Designing an antibody Fv against a bacterial DUF4242 protein

The target is a bacterial protein containing a DUF4242 domain. Its binding site spans helices, loops and a little strand, mixing exposed leucines with acidic and basic side chains.

Target sequence: MPKFVIERDLSPGQVPSDDQIREDSLKSLQVLRELGPETQWIQGYVTDDKIYCIYYAPDESLVLEHARRGGFRADRVTAVRRLLDPTNFQ

Starting heavy and light variable domains: VH: QVQLVQSGAEVKKPGASVKVSCKASGYNSKYGFMHWVRQAPGQGLEWMGEILGRNGKTNYNEKFNTRVTMTRDTSTSTVYMELSSLRSEDTAVYYCVLTMFVSVDLFKAYWGQGTTVTVSS VL: DIQLTQSPSFLSASVGDRVTITCSASTSINNLEWYQQKPGKAPKLLIYTVDKLQSGVPSRFSGSGSGTEFTLTISSLQPEDFATYYCHQIYGPTGTFGQGTKLEIK

Here is the predicted structure of the unmutated complex.
């Protein structure tokens, strides 16, 4: 199953509140229910200037549609070519 | 150059069913989302539901959930909308609408020409 | 279902006027689209994702808003802009349209 890294830039000094993150996450989950089980949110990472989200999806078009319906800015969408996990390298 | 061509006008009696077709050309069916929208005479737009091009999943407006069925034939790039138990208030123009991202920064919505369905005794 | 209420439902204006149409949502949403429809024709997408102009749409059209309140603005009305305008959202189990705003020549 293809993975995608989605980046959303934050306005300078604007890390979302816990309440805003909760609201947006609930909207994201509702959109995922509408698109079907092939599109899955794995994790999100909030930094001072970006949010990084990791998704499984069949292709980029479903990632973009998820962003459109939920109103999430997807400033960059990048297909993952390879996973590096230390346990795989001993 | 995406084009949507819908089937012709229909006249039906109350209680009958209608099945409207929408044939698409010029796009890869796995990237599109087909919606159906209707417009009664002199009224606004009403979203009826969608069928997703990638997986065929349907999402219906609750108002029509027991009466509407959307299906696809991927071999002919055709989507169908069937509305059963027709009433006079189902008289409307029915549009198919294909939405898709053409590229990361370009979203498009393509509308069919509309199909007039008239329900009368 | 998310209800969208447009204001005004009817607007009379002159060529050159600045026109603003509002769309109020029954709950907070993050995305809204605007469509234009001329009599006898299918609607045309003007604005998606609140404020992004569709290709081929003149720059006099703009969108803005967040939460429950959204606007479509035409900065200098042209003769071809007299039409009915609809807001639309696709979040949640059911997509919805506003009731429409008919814009006519004064």
């Amino acid at each position: 199953m293809p993975k995608f890294v989605i980046e959303r830039d934050l306005s300078p000094g604007q890390v979302p509140s816990d309440d805003q993150i909760r609201e947006d996450s609930l909207k994201s989950l509702q959109v995922l229910r509408e698109l079907g089980p092939e599109t899955q949110w794995i994790q999100g990472y909030v930094t001072d200037d970006k949010i990084y989200c990791i998704y499984y999806a069949p292709d980029e078009s479903l990632v973009l549609e998820h962003a459109r319906r939920g109103g999430f800015r997807a400033d960059r969408v990048t297909a993952v070519r390879r996973l590096l996990d230390p346990t795989n390298f001993q | 150059q995406v084009q949507l061509v819908q089937s012709g006008a229909e006249v039906k009696k109350p209680g009958a069913s209608v099945k409207v077709s929408c044939k698409a050309s010029g796009y890869n069916s796995k990237y599109g989302f087909m919606h159906w929208v209707r417009q009664a005479p002199g009224q606004g737009l009403e979203w009826m539901g969608e069928i997703l091009g990638r997986n065929g999943k349907t999402n219906y407006n609750e108002k029509f959930n027991t009466r509407v069925t959307m299906t696809r034939d991927t071999s002919t790039s055709t989507v169908y909308m069937e509305l059963s138990s027709l009433r006079s208030e189902d008289t409307a123009v029915y549009y198919c609408v294909l939405t898709m991202f053409v590229s990361v920064d370009l979203f498009k919505a393509y509308w069919g020409q509309g199909t007039t369905v008239t329900v009368s005794s | 279902d998310i209800q969208l209420t447009q204001s005004p439902s009817f607007l009379s204006a002159s060529v050159g006027d600045r026109v603003t149409i509002t769309c109020s949502a029954s709950t907070s949403i993050n995305n809204l689209e605007w469509y234009q429809q001329k009599p006898g024709k299918a609607p045309k997408l003007l604005i998606y994702t609140v404020d992004k102009l569709q290709s081929g749409v003149p720059s006099r059209f703009s969108g803005s808003g967040s939460g429950t309140e959204f606007t479509l603005t035409i900065s200098s009305l042209q003769p071809e802009d007299f039409a009915t305008y609809y807001c639309h959202q696709i979040y949640g189990p059911t997509g919805t349209f506003g009731q429409g705003t008919k814009l006519e020549i004064k």

All structures and binding changes described here come from computation, and none has been measured. Numbering runs sequentially along each chain rather than by an antibody scheme. Binder residues are labelled heavy or light, and unlabelled residues belong to the target. Each mutant is compared with the parent sequence, meaning the best design so far, and its mutations are carried forward only if it does better.

Is heavy Y31F a neutral change as far as binding goes?

Prediction: Yes, neutral. The CDR-H1 tyrosine rests against target D59 and S61, while phenylalanine keeps only the D59 contact. The hydroxyl seems to add little here, and the parent sequence stays.

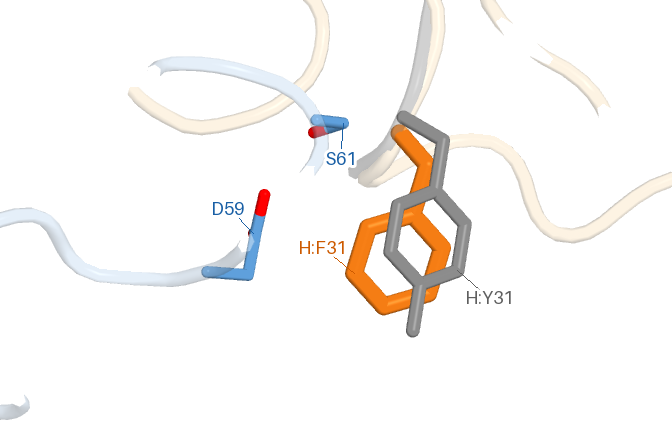
Heavy Y31F beside target D59 and S61, with the old side chain in gray, the new one in orange and target residues in blue. These views use one predicted model apiece and draw its polar contacts as dashes; the text counts only contacts that most of the models share.

Does light I90L render the binder less effective at binding the target?

Prediction: No, about equally effective. Both side chains lie against target R69 from CDR-L3. They are equal in size and both nonpolar, so either can plausibly cover the arginine's hydrocarbon stem.

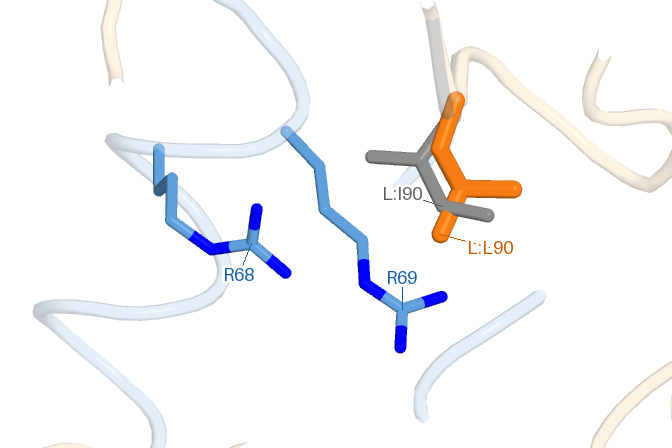
Light I90L with target R68 and R69.

What verdict describes the binding consequence of heavy K30N?

Prediction: None. Neither lysine nor asparagine makes a lasting target contact from this CDR-H1 position, which probably explains why removing the charge matters so little.

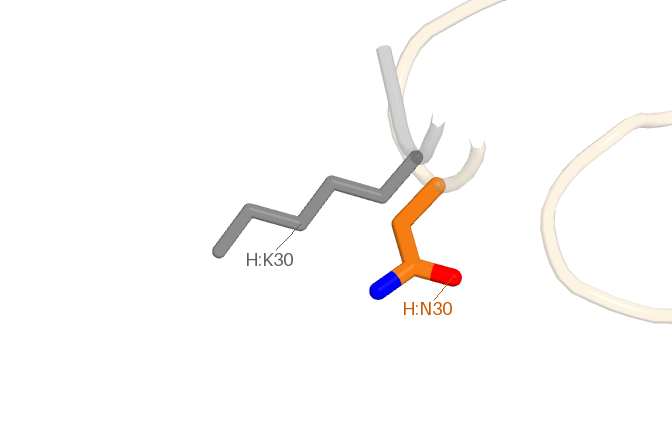
Heavy K30N, with no target residue near enough to draw.

Would heavy E50D, heavy N55K and heavy F107N together strengthen the binder's grip?

Prediction: No, they weaken it greatly. In the parent sequence, heavy E50 in CDR-H2 forms a salt bridge with R69, heavy N55 in the same loop grazes L35 and E38, and heavy F107 in CDR-H3 leans on R68. The mutant cannot be placed reliably on the target, so its contacts are unknown. A shorter acid and a missing ring might loosen the hold on these arginines, but no single mutation can be blamed.

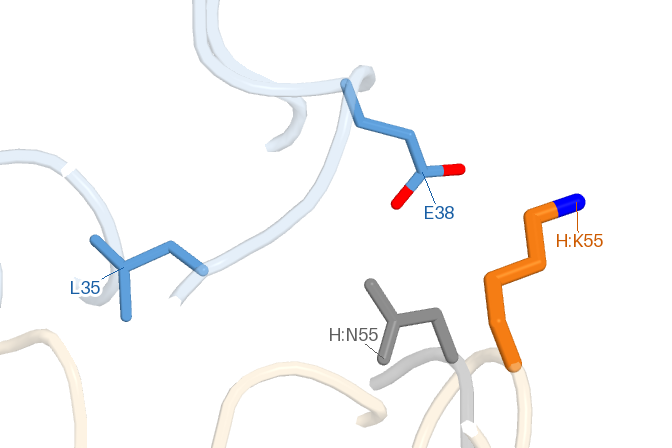
Heavy N55K near target L35 and E38, with the mutant laid onto the parent pose.

Gain, loss or no change from heavy S103R?

Prediction: No change. The CDR-H3 serine only brushes L64, and arginine finds no stable partner, so there appears to be little to lose or gain.

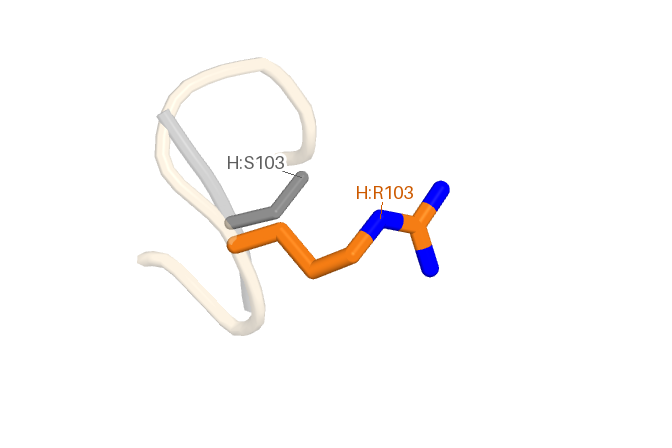
Heavy S103R, with no target residue within drawing range.

How does light Y91D rate as a modification to binding?

Prediction: Harmful, most likely. The CDR-L3 tyrosine lies across K27, Q30 and V31, whereas the mutant has no dependable bound structure. Aspartate is probably too small and polar to replace that broad contact, even with a target lysine nearby.

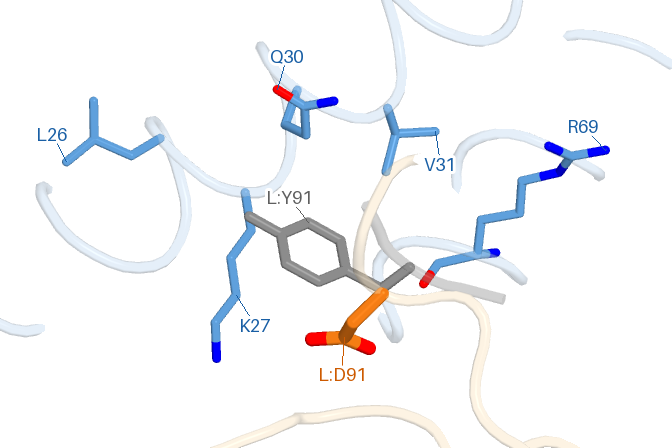
Light Y91D laid onto the parent pose, with target L26, K27, Q30, V31 and R69.

Is heavy V104L neutral for binding?

Prediction: Yes, neutral. Valine in CDR-H3 skims E60 and L64, and the longer leucine settles against L64. Meanwhile, heavy K57 loses its hydrogen bond to the E34 backbone, so the effects may cancel. The starting design is still the parent sequence.

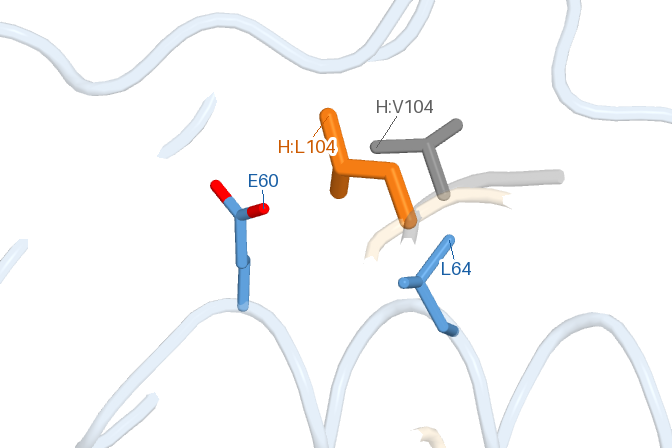
Heavy V104L with target E60 and L64.

Does light N30R make the binder less effective?

Prediction: No, more effective. The CDR-L1 asparagine hydrogen-bonds to D24, K27 and the G70 backbone, and touches G71. Arginine keeps the G71 contact and replaces those bonds with a salt bridge to D24. Light Y91 also gains a backbone hydrogen bond to K27 and contact with G70, while heavy K57 loses its bond to the E34 backbone. The charge pairing and the closer fit nearby may both help. This mutant becomes the parent sequence.

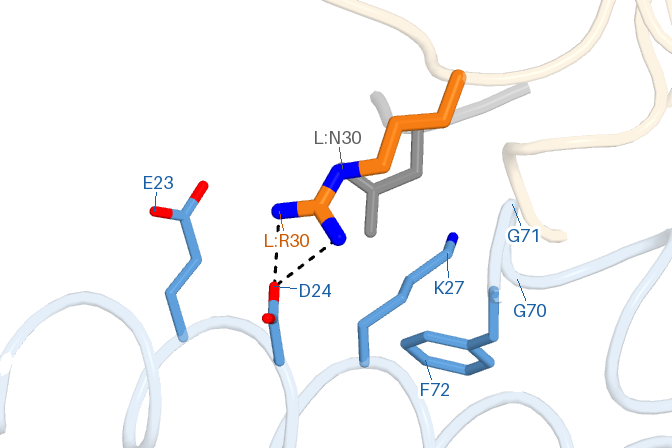
Light N30R among target E23, D24, K27, G70, G71 and F72.

What is the binding consequence of combining heavy K57R, heavy T99N and light G92E?

Prediction: None. At heavy 57 in CDR-H2, arginine keeps lysine's hydrogen bond to the R33 backbone and also bonds to the E34 backbone. Heavy 99 in CDR-H3 stays marginal near R68, as does light 92 in CDR-L3 near K27 and E34. Elsewhere, heavy V104 reaches R76 and V77, but heavy F33 leaves L62 and heavy F101 leaves E65. Such exchanges may balance out, and none of these mutations is kept.

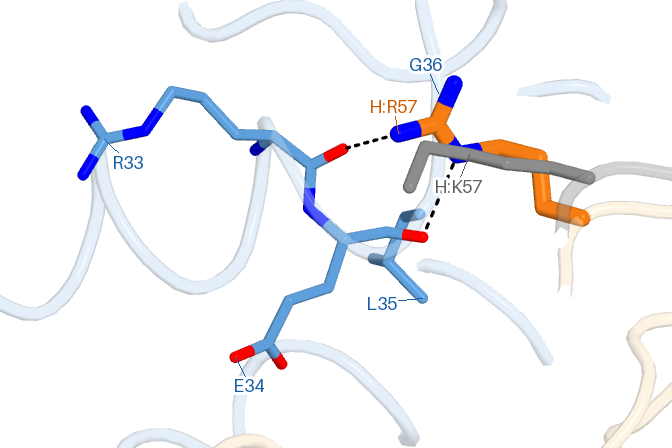
Heavy K57R with target R33, E34, L35 and G36.

Would heavy R54F, heavy M100K and light P93S together tighten the grip on the target?

Prediction: Yes, they strengthen binding. At heavy 54 in CDR-H2, phenylalanine gives up arginine's salt bridge with E38 but still rests on E38 and P58. Heavy 100 in CDR-H3 has no persistent contact before or after, and light 93 in CDR-L3 remains at the fringe of Q30 and E34. Heavy Y31 gains contact with P58 and L62, and heavy N55 with E38. Snugger packing around P58 may be the reason, though this mutant alone cannot apportion credit. All three mutations enter the parent sequence.

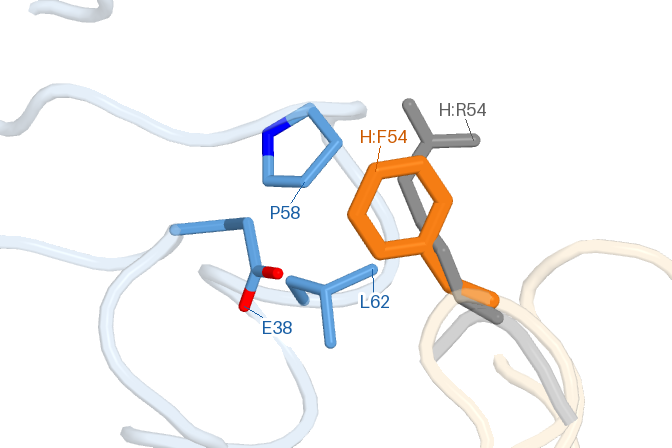
Heavy R54F with target E38, P58 and L62.

Gain, loss or no change from light Y91K?

Prediction: Loss. Tyrosine contacts K27 and G70 and bonds to K27 through its backbone, whereas lysine puts a positive charge beside K27. Light R30 loses its D24 salt bridge, and new hydrogen bonds from light G92 to R69 apparently fail to compensate. Repulsion may contribute, but since aspartate also fares worse, the missing ring is the likelier common cause.

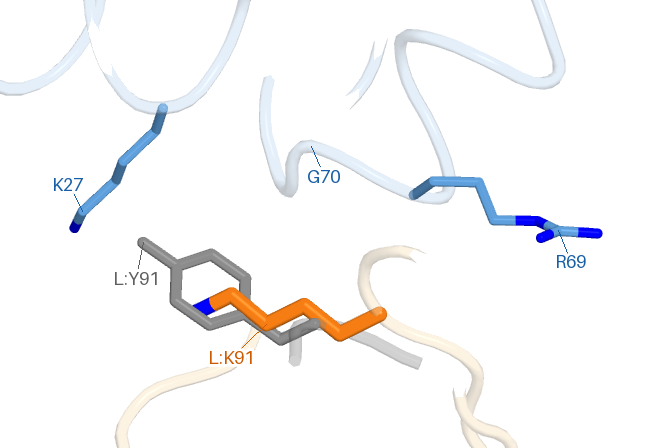
Light Y91K with target K27, R69 and G70.

How does light N31Y rate as a change to binding?

Prediction: Beneficial, most likely. The CDR-L1 asparagine hydrogen-bonds to the R68 backbone. Tyrosine spreads over A67, R68, G71 and F72 and bonds to the F72 backbone. Its neighbour, light R30, exchanges the D24 salt bridge for a bond to the G71 backbone and contact with F72, close to the positive R73. The wider coverage seems to outweigh the poorer charge pairing, and light N31Y joins the parent sequence.

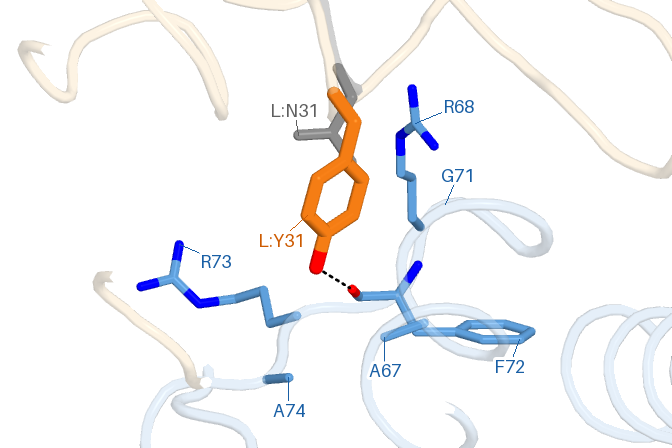
Light N31Y with target A67, R68 and G71 through A74, the old binder laid onto the new pose.

Is the reversion heavy F54R neutral as far as binding goes?

Prediction: No, it is detrimental. Arginine restores the E38 salt bridge, and heavy K57 gains one with E34, but the ring's contact with P58 and the heavy N55 hydrogen bond to E38 disappear. This isolates a benefit of phenylalanine, which stays. A ring against proline may be worth more than exposed salt bridges, which compete with water.

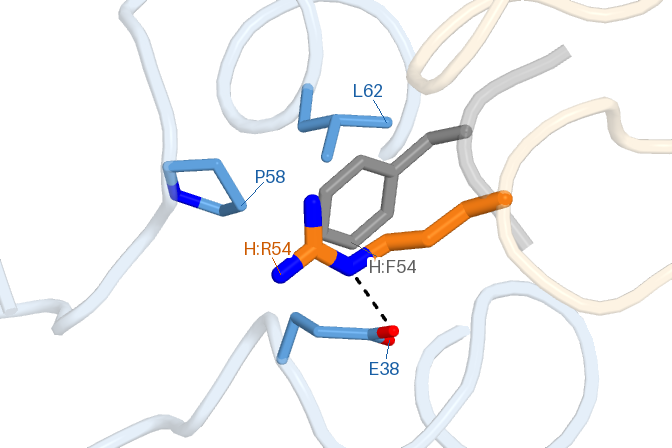
Heavy F54R with target E38, P58 and L62.

Does heavy K100E leave the binder less effective?

Prediction: Yes, far less effective. The lysine now sits against S61, close to acidic D59, while the glutamate mutant yields no trustworthy binding arrangement. Charge repulsion is a reasonable inference, given that both neutral methionine and positive lysine are accommodated here.

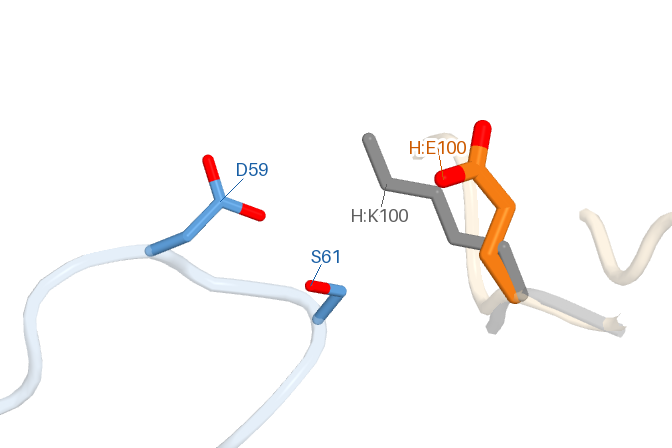
Heavy K100E laid onto the parent pose, near target D59 and S61.

Which verdict sums up the effect of light Y31F on binding?

Prediction: Decline. Phenylalanine still meets A67 and R68 but loses G71, F72 and the hydrogen bond to the F72 backbone. The hydroxyl probably anchors the ring along this loop, and new contacts by heavy K57 and heavy V104 do not make up for it.

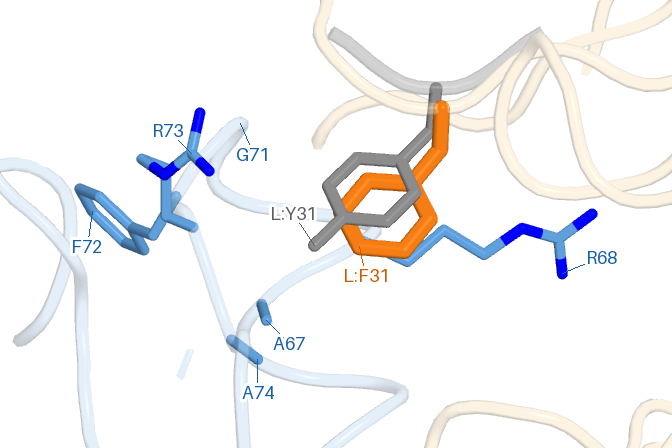
Light Y31F with target A67, R68 and G71 through A74.

Would heavy E50L strengthen the binder's hold?

Prediction: No, it weakens the hold severely. Glutamate pairs with R69, whereas leucine has no consistent target contact. The binder shifts, separating heavy Y31 from P58, heavy F33 from R69 and heavy V104 from R76. The salt bridge appears to position the wider interface. The earlier mutant containing heavy E50D hints that reach matters as well as charge, though its other mutations leave that open.

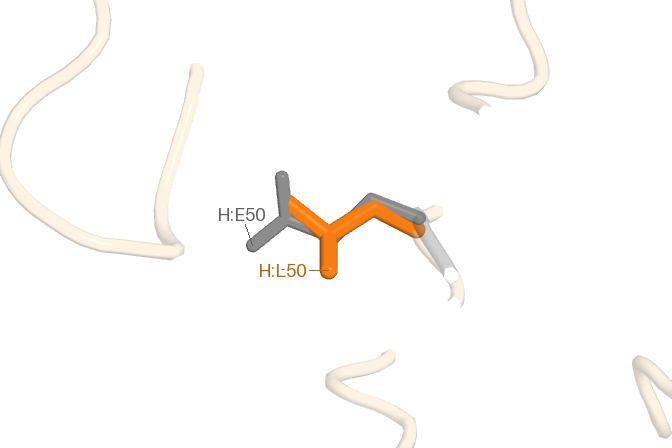
Heavy E50L, the old binder laid onto the new pose, with no target residue close enough to draw.

The best design overall carries heavy R54F and M100K with light N30R, N31Y and P93S, and is predicted to bind far better than the starting design.

Final sequence: VH: QVQLVQSGAEVKKPGASVKVSCKASGYNSKYGFMHWVRQAPGQGLEWMGEILGFNGKTNYNEKFNTRVTMTRDTSTSTVYMELSSLRSEDTAVYYCVLTKFVSVDLFKAYWGQGTTVTVSS VL: DIQLTQSPSFLSASVGDRVTITCSASTSIRYLEWYQQKPGKAPKLLIYTVDKLQSGVPSRFSGSGSGTEFTLTISSLQPEDFATYYCHQIYGSTGTFGQGTKLEIK

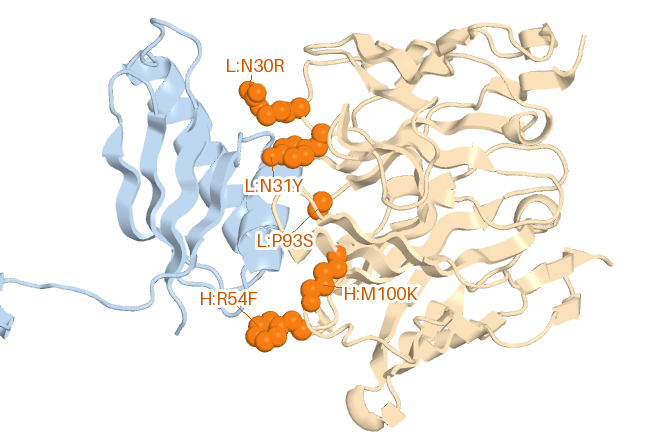
The final complex, with the target pale blue, the binder pale orange and side chains that differ from the start as orange spheres.

Against this target, the predictions favor a central charge pair surrounded by aromatic contacts. They call for glutamate at heavy 50 to meet R69, phenylalanine at heavy 54 against P58, tyrosine at light 91 against K27, and tyrosine at light 31 with its hydroxyl available to the F72 backbone. Arginine is preferred to asparagine at light 30. Light E33, heavy F101 and heavy F107 surround R68 in the model, although none is tested alone.

The predictions tolerate conservative swaps at heavy 31, heavy 104 and light 90. They argue against removing the acid at heavy 50, placing an acid at heavy 100, and trading the rings at heavy 54 or light 91 for charged side chains, even when a salt bridge looks available.